# Changes to a nanobody directed at a plasmid stabilization protein

The target was a plasmid stabilization protein from the Microgenomates group.

Target sequence: MITVNFHKSFLKSYGKRIKNNQKLKLQAIDRVELFKTDRSNSLLKDHPLTGKKQGLRAFSITGDVRIVYHFVSDDFVEFLDIGSHNQVD

Starting nanobody, numbered sequentially: QLQLVESGGGLVQPGGSLRLSCEASGFVSESDPTAWYRQAPGKQRELVAFIYLFDYTKYADSVKGRFTISRDNAKNTVYLQMNSLRPEDTAIYYCAKGSGLSAGSGKDYWGKGTPVTVSS

Predicted structure:
């Protein structure tokens, strides 16, 4: 099971983009729970990022919304950003 | 190891208020839920309030509208504000934290409990 902490940049993006959208908030909770228990699940579309974001990874909350994260250690990650494809890429 | 210490319990009159605190020491995962449970004499332990990712909360029907769970991550502390207390709220209140509270399995940590008595 993966342990998750939140970088301050993630909290800022969450507050700006997600917090006041109740449906999206619930979808984020469900997907983060899936990420913690089964990161290989195909619904997550978990993948490495490239270019300026090389070394980071992302997974999907919805068809458009994703979380950007990185590994701190083998089973410990830090969430860095959340938003639409255009907002986080 | 995570350790949980509850405080703020005591004797209070019906209609009164108490604020319980659950302070965590050691490593605290921000992605694990925290919950308050209570157990009255002769009764099963029951969930009172639950807080999880993104401040998602749930409450037992019997306390909804009267109790509020909240947290202060800077102090590694979760609170239970209990208003409009009734004699049936008399119990030992326990704080629990861990992935087993949301996923149904995993390692959970429990405090020793703090007693609350509501009596005139």
């Amino acid at each position: 099971m993966i342990t998750v902490n939140f970088h301050k940049s993630f909290l800022k993006s969450y507050g700006k983009r997600i917090k006041n959208n109740q449906k999206l908030k619930l979808q984020a909770i469900d997907r983060v729970e899936l990420f913690k228990t089964d990161r290989s699940n195909s619904l997550l579309k978990d993948h490495p990022l490239t270019g300026k974001k090389q070394g980071l990874r992302a997974f999907s909350i919805t068809g458009d919304v994703r979380i950007v994260y990185h590994f701190v250690s083998d089973d410990f990650v830090e969430f860095l950003d959340i938003g639409s494809h255009n907002q986080v890429d | 190891q995570l350790q949980l210490v509850e405080s703020g319990g005591g004797l209070v009159q019906p209609g009164g208020s108490l604020r319980l605190s659950c302070e965590a020491s050691g490593f605290v995962s921000e992605s694990d839920p925290t919950a308050w449970y209570r157990q009255a004499p002769g009764k099963q332990r029951e969930l009172v309030a639950f807080i999880y990712l993104f401040d998602y909360t749930k409450y037992a029907d019997s306390v909804k509208g009267r109790f509020t769970i909240s947290r202060d991550n800077a102090k590694n502390t979760v609170y239970l504000q209990m208003n409009s207390l009734r004699p049936e709220d008399t119990a030992i209140y326990y704080c629990a934290k861990g992935s087993g509270l949301s996923a149904g399995s995993g390692k959970d940590y429990w405090g020793k409990g703090t007693p609350v008595t509501v009596s005139s």

All structures were predicted, and every effect on binding came from a computed interface score rather than an experiment.

## Design 1: S31Y and L53F

In the binder's CDR1, Ser31 hydrogen-bonded to target Val4 and Lys36, while Leu53 in CDR2 lay against target Phe6 and Val32. With both made aromatic, the design ranked far worse than the start and was discarded. No reliable complex emerged, perhaps because one or both rings lacked room.

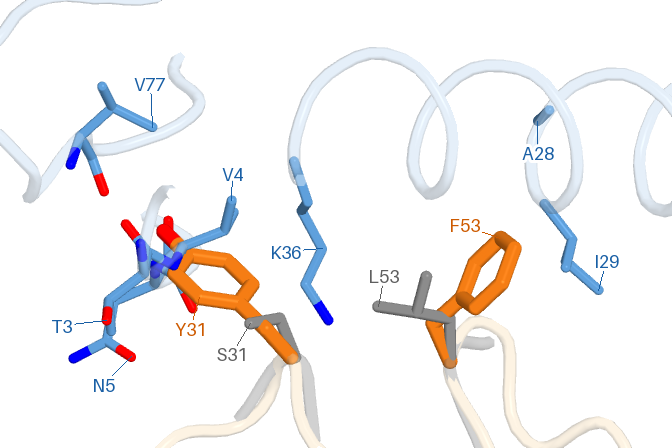
S31Y and L53F overlaid on the earlier pose, with old side chains gray, new ones orange, and target residues including Val4, Ile29 and Lys36 blue. Only one of the repeated predictions is pictured each time, with dashes for its possible hydrogen bonds; only those that persist from model to model count as bonds in the text.

## Design 2: P33L and S99P

Binder Pro33 in CDR1 had no consistent partner, and Ser99 in CDR3 touched target Met1. Replacing them improved predicted binding, making this the best design so far.

Leu33 stayed off the target, while Pro99 kept the Met1 contact and added a backbone hydrogen bond to target Lys36. Binder Ser29 and Leu101 gained hydrogen bonds to target Val4 and Glu33, respectively, although binder Asp32 lost its salt bridge to Lys36. Proline may have steadied CDR3, but neither change was tested alone.

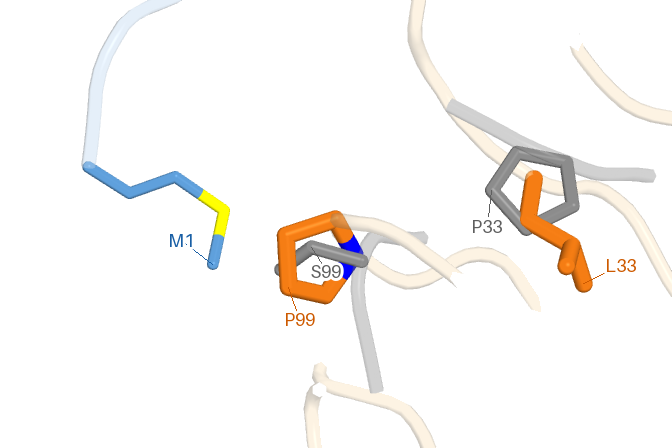
S99P and P33L, shown with target Met1.

## Design 3: F54Y and S102R

Binder Phe54 in CDR2 sat among target Phe6, Phe10, Tyr14, Lys25, Ala28 and Ile29, and Ser102 in CDR3 hydrogen-bonded to target Glu33. The pair of changes was far inferior by the score and was dropped. The binder could not be placed reliably. Burying a hydroxyl in a largely nonpolar pocket was a plausible cause, though this design could not exclude the arginine.

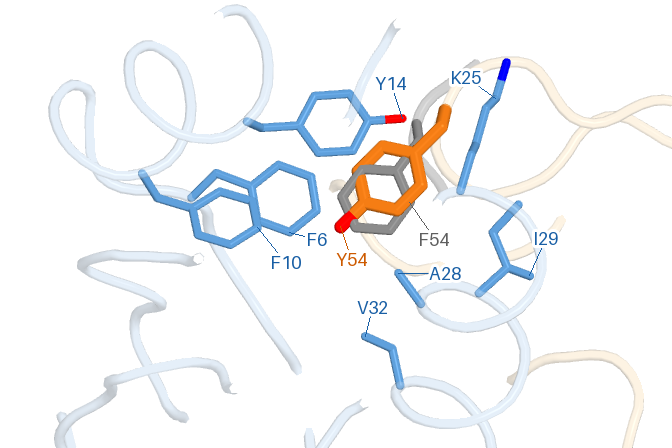
F54Y among target Phe6, Phe10, Tyr14 and Ile29.

## Design 4: E30D

Binder Glu30 in CDR1 rested against target Asn5 and Phe6, its backbone hydrogen-bonded to Asn5. Shortening it by one methylene greatly improved predicted binding, and the change was carried forward.

Asp30 kept those contacts and added a backbone-to-backbone hydrogen bond with target Val4 and a side-chain bond to the Phe6 backbone, while binder Ser29 lost its bond to Val4. The shorter, less flexible acid probably let CDR1 fit better along this target strand.

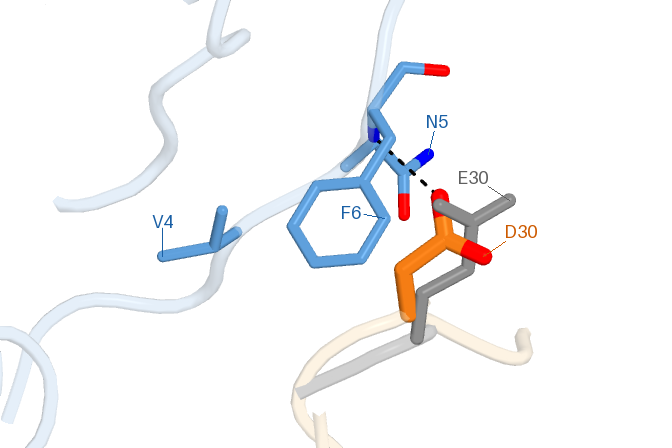
E30D beside target Val4, Asn5 and Phe6.

## Design 5: F27V and F54V

Binder Phe27 in CDR1 leaned on target Thr3 and Phe76, and Phe54 filled the nonpolar pocket. With valine at both positions, predicted binding was essentially unchanged, and neither was adopted.

Val27 lost contact, whereas Val54 met target Phe6, Leu11 and Tyr14. Binder Leu53 reached target Ile29, and binder Ser29 and Asp55 hydrogen-bonded to target Val4 and Tyr14, respectively. These gains may have offset the loss of the rings.

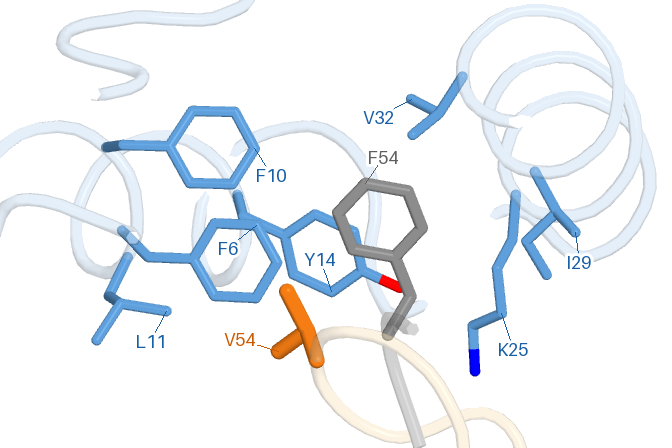
F54V with target residues including Phe6, Leu11 and Tyr14.

## Design 6: S102R

In the best design so far, binder Ser102 only grazed target Glu33. Arginine ranked about the same and was not kept. It contacted and hydrogen-bonded to target Glu33 and Thr37, so added contacts did not guarantee a gain. Its neutrality here pointed to F54Y as the likelier problem in design 3.

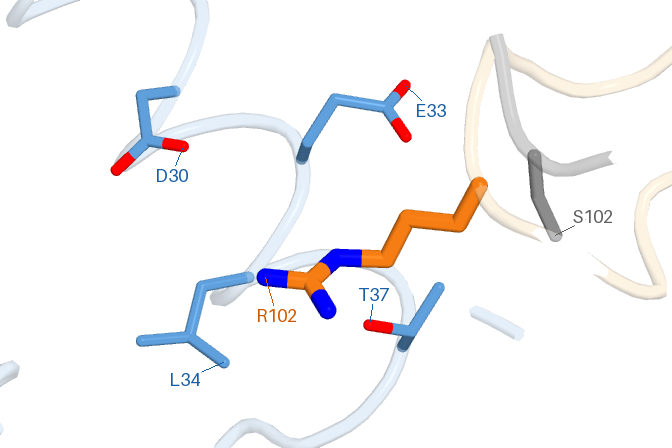
S102R near target Asp30, Glu33, Leu34 and Thr37.

## Design 7: S31Y

Binder Ser31 held the backbone of target Val4 through both its own backbone and its hydroxyl, and also bonded to target Lys36. Tyrosine alone sharply reduced predicted binding and was rejected. The model gave no dependable arrangement of the chains, suggesting that a ring could not fit where serine approached the strand. This change could have accounted for design 1, leaving the effect of L53F unknown.

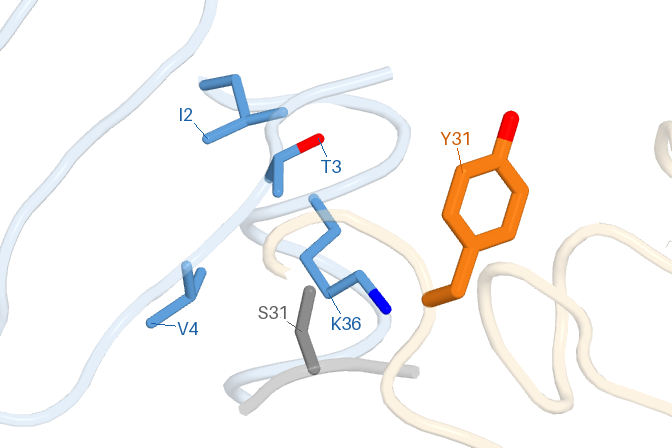
S31Y overlaid on the earlier pose, beside target Ile2, Thr3, Val4 and Lys36.

## Design 8: F54T and Y56H

Beside the pocket holding binder Phe54, Tyr56 of CDR2 covered Leu26 and Ile29 on a target helix. The doubly changed design ranked far worse and was set aside. Its position on the target was uncertain, so no contacts could be assigned. Both replacements were smaller and more polar, which probably suited this hydrophobic surface poorly.

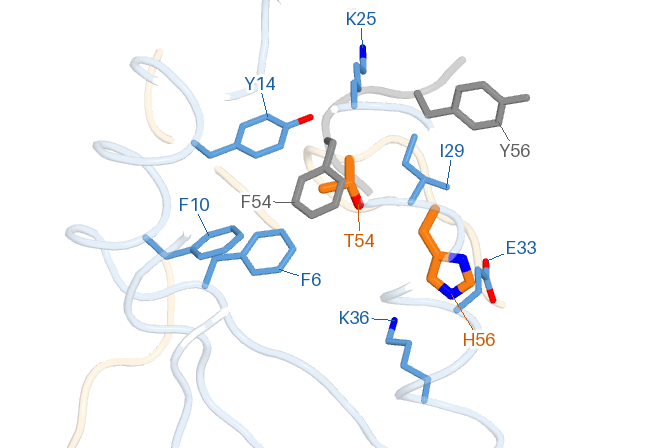
F54T and Y56H with target residues including Phe6, Phe10, Tyr14 and Ile29.

## Design 9: D30E and L33I

Binder Asp30 bonded along target Val4, Asn5 and Phe6, while binder Leu33 made no lasting contact. The result of changing both was inferior by the score and was not retained. Glu30 kept its backbone bonds but lacked the side-chain bond to Phe6, and Ile33 stayed off the target. This agreed with design 4, although isoleucine might have contributed.

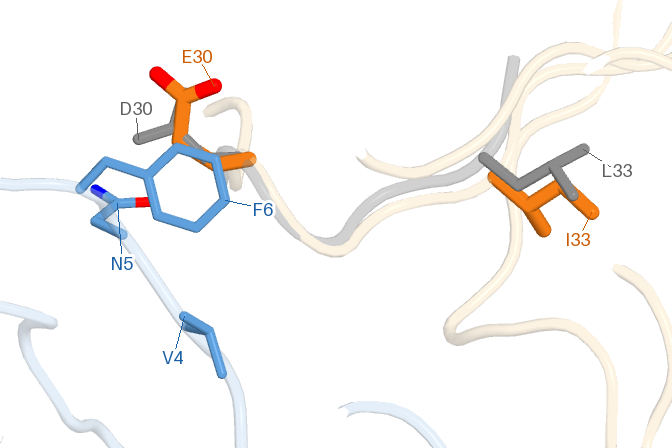
D30E and L33I, shown with target Val4, Asn5 and Phe6.

## Design 10: G98S

Binder Gly98 in CDR3 had no regular contact with the target. Serine left predicted binding about unchanged, so glycine stayed. The new side chain also found no partner, which probably explained the tolerance.

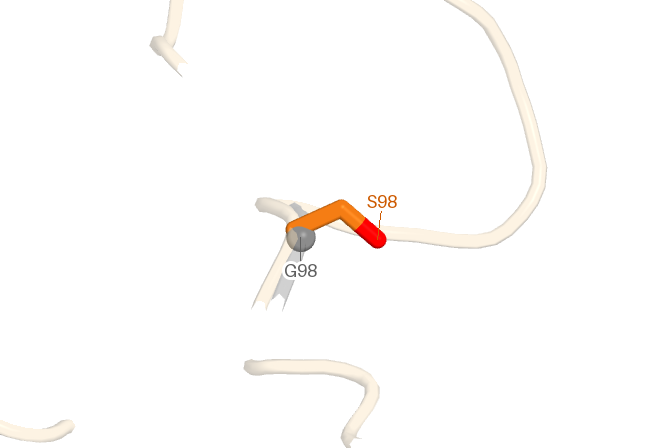
G98S, with no target residue near enough to be drawn.

## Design 11: G100Y

Binder Gly100 in CDR3 brushed target Glu33 and Lys36. Tyrosine was far inferior by the score and was discarded. It lay against Glu33, but neighbouring binder Leu101 lost both its packing and its backbone hydrogen bond there. The added bulk, or the loss of glycine's backbone freedom, may have displaced the loop.

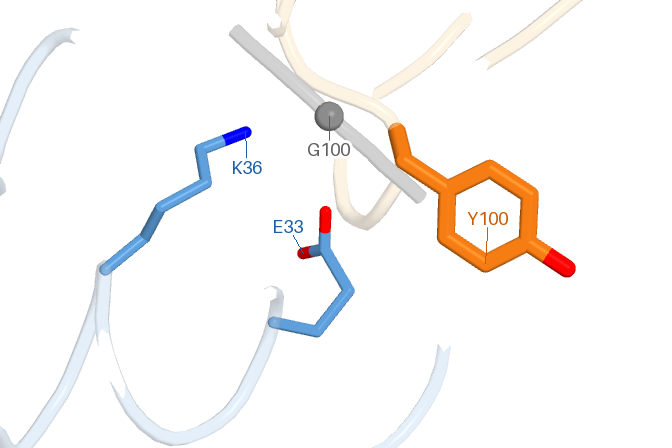
G100Y beside target Glu33 and Lys36.

## Design 12: F54M and G100K

Binder Phe54 occupied the pocket, and Gly100 lay at the edge of target Glu33 and Lys36. Changing both greatly reduced predicted binding, and neither change was kept.

Met54 contacted target Tyr14, Ala28 and Ile29 but missed Phe6 and Phe10. Lys100 formed a salt bridge with target Glu33, yet binder Tyr52, Pro99 and Leu101 each lost a hydrogen bond. Poorer pocket filling, a disturbed CDR3, or both could have been responsible.

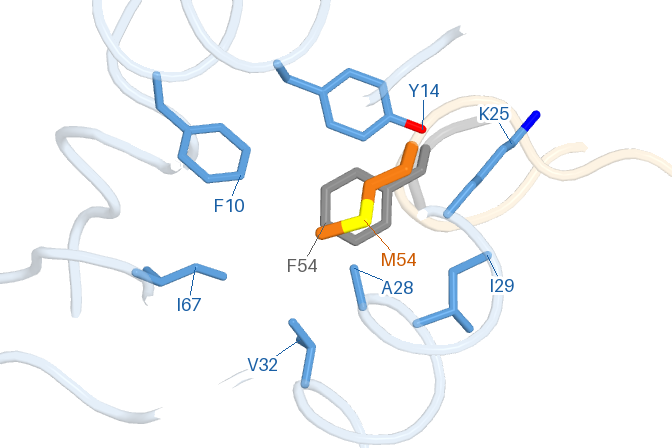
F54M among target residues including Phe10, Tyr14, Ala28 and Ile29.

## Design 13: Y52Q and G100R

Binder Tyr52 in CDR2 hydrogen-bonded to target Glu33 and Lys36, the residues that binder Gly100 skimmed. This combination ranked far worse and was dropped. Gln52 made only marginal contact, Arg100 lay against target Met1, and binder Leu101 let go of Glu33. The resemblance to design 11 implicated the loss of glycine without clearing the glutamine.

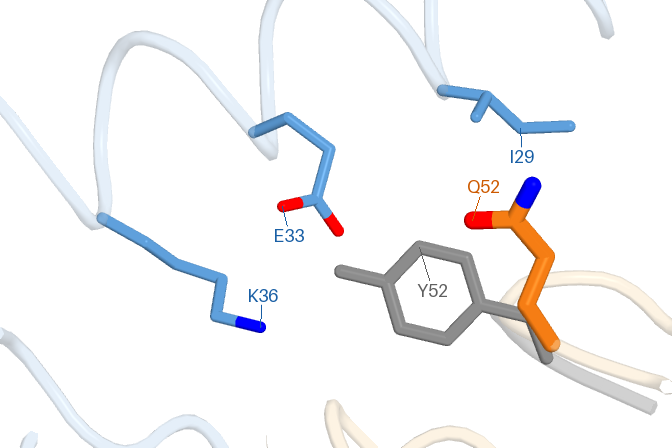
Y52Q near target Ile29, Glu33 and Lys36.

## Design 14: Y52K and K107M

Binder Tyr52 bonded to target Glu33 and Lys36, whereas Lys107 in CDR3 had no stable partner on the target. The new design was superior by the score and became the best design so far.

Lys52 formed a salt bridge with Glu33, and Met107 remained out of contact. Binder Ser29 regained its bond to target Val4, while the backbones of binder Ser31 and Leu101 lost theirs to Lys36 and Glu33, so those bonds appeared dispensable. Charge pairing was a plausible source of the gain, but an indirect effect of Met107 remained possible.

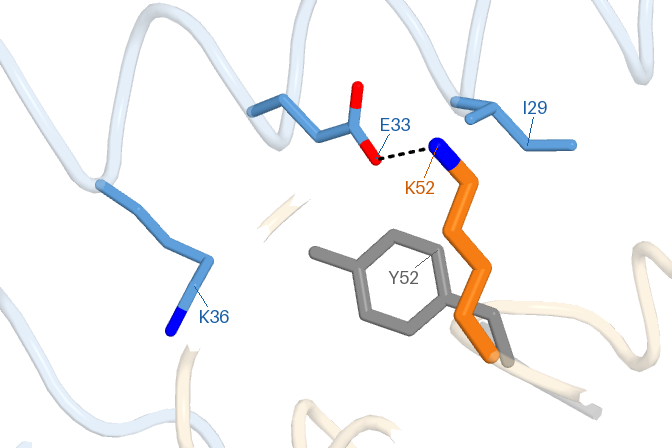
Y52K near target Ile29, Glu33 and Lys36.

## Design 15: V28P and L101R

Binder Val28 in CDR1 made faint contact with target Asn5, and Leu101 rested on target Glu33 and Thr37. Predicted binding was much reduced, and the changes were rejected.

Pro28 gained a backbone hydrogen bond to Asn5, and Arg101 formed salt bridges with target Asp30 and Glu33. However, binder Phe27 left target Thr3 and Phe76, and binder Ser31 lost its backbone pairing with target Val4. Disruption of CDR1 may have outweighed the new charge pairs.

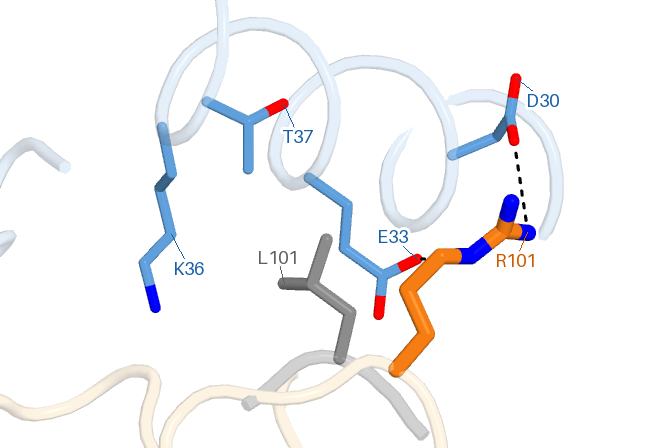
L101R beside target Asp30, Glu33, Lys36 and Thr37.

## Design 16: D30E and K52Y

Binder Asp30 lay along the target strand, and Lys52 paired with target Glu33. With both returned to their starting residues, the design ranked far worse and was not kept.

Tyr52 traded the salt bridge for hydrogen bonds to Glu33 and Lys36, and binder Leu101 lost its packing against Glu33. Glu30 no longer nestled against target Asn5 but did bond to the Phe6 backbone. That bond alone therefore seemed unlikely to explain the advantage of aspartate, which may have lain in overall fit.

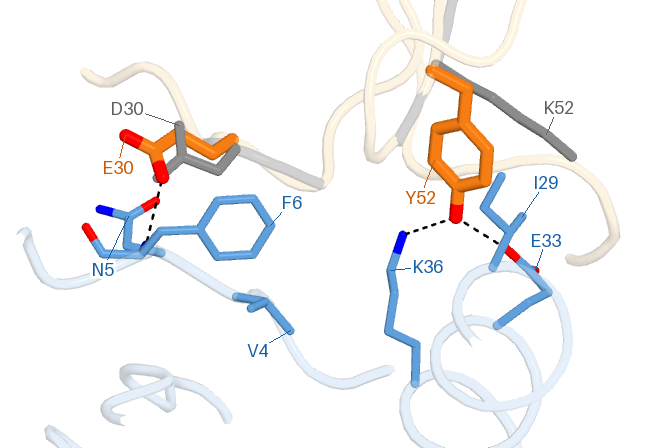
D30E and K52Y with target Val4, Asn5, Phe6, Ile29, Glu33 and Lys36.

## The final design: E30D, P33L, Y52K, S99P and K107M

Design 14 was the best overall. It ranked far better than the start, and its interface was predicted with confidence.

Final sequence: QLQLVESGGGLVQPGGSLRLSCEASGFVSDSDLTAWYRQAPGKQRELVAFIKLFDYTKYADSVKGRFTISRDNAKNTVYLQMNSLRPEDTAIYYCAKGPGLSAGSGMDYWGKGTPVTVSS

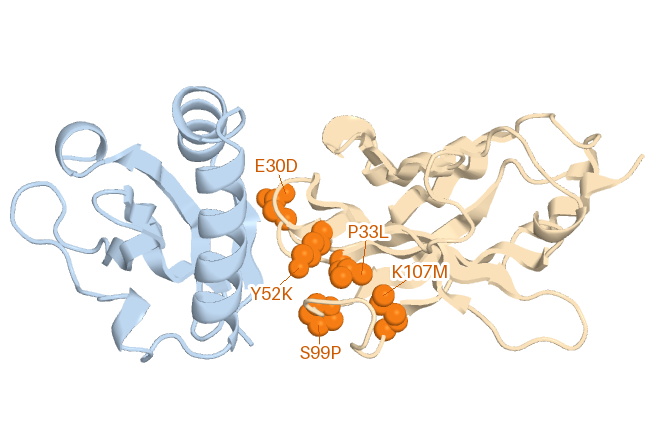
The final complex, with the target pale blue, the binder pale orange and side chains that differ from the start as orange spheres.

## What the predictions favored

Along the target strand from Val4 to Phe6, the predictions favored short hydrogen-bonding residues in CDR1, namely Asp30 over glutamate and Ser31 over tyrosine. The hydrophobic surface around target Phe6, Phe10, Tyr14 and Ile29 was matched by binder Leu53, Phe54 and Tyr56. Position 54 appeared to need a nonpolar side chain, though not necessarily a ring, since valine was tolerated alongside F27V.

Near target Glu33, the favored arrangement had binder Lys52 supplying the opposite charge and CDR3 carrying Pro99, Gly100 and Leu101, although the lysine and proline each arrived with a second change. The predictions disfavored bulk at binder positions 31 and 100, designs with a hydroxyl at position 54, and new salt bridges that came with the loss of established CDR1 or CDR3 contacts, as in designs 12 and 15.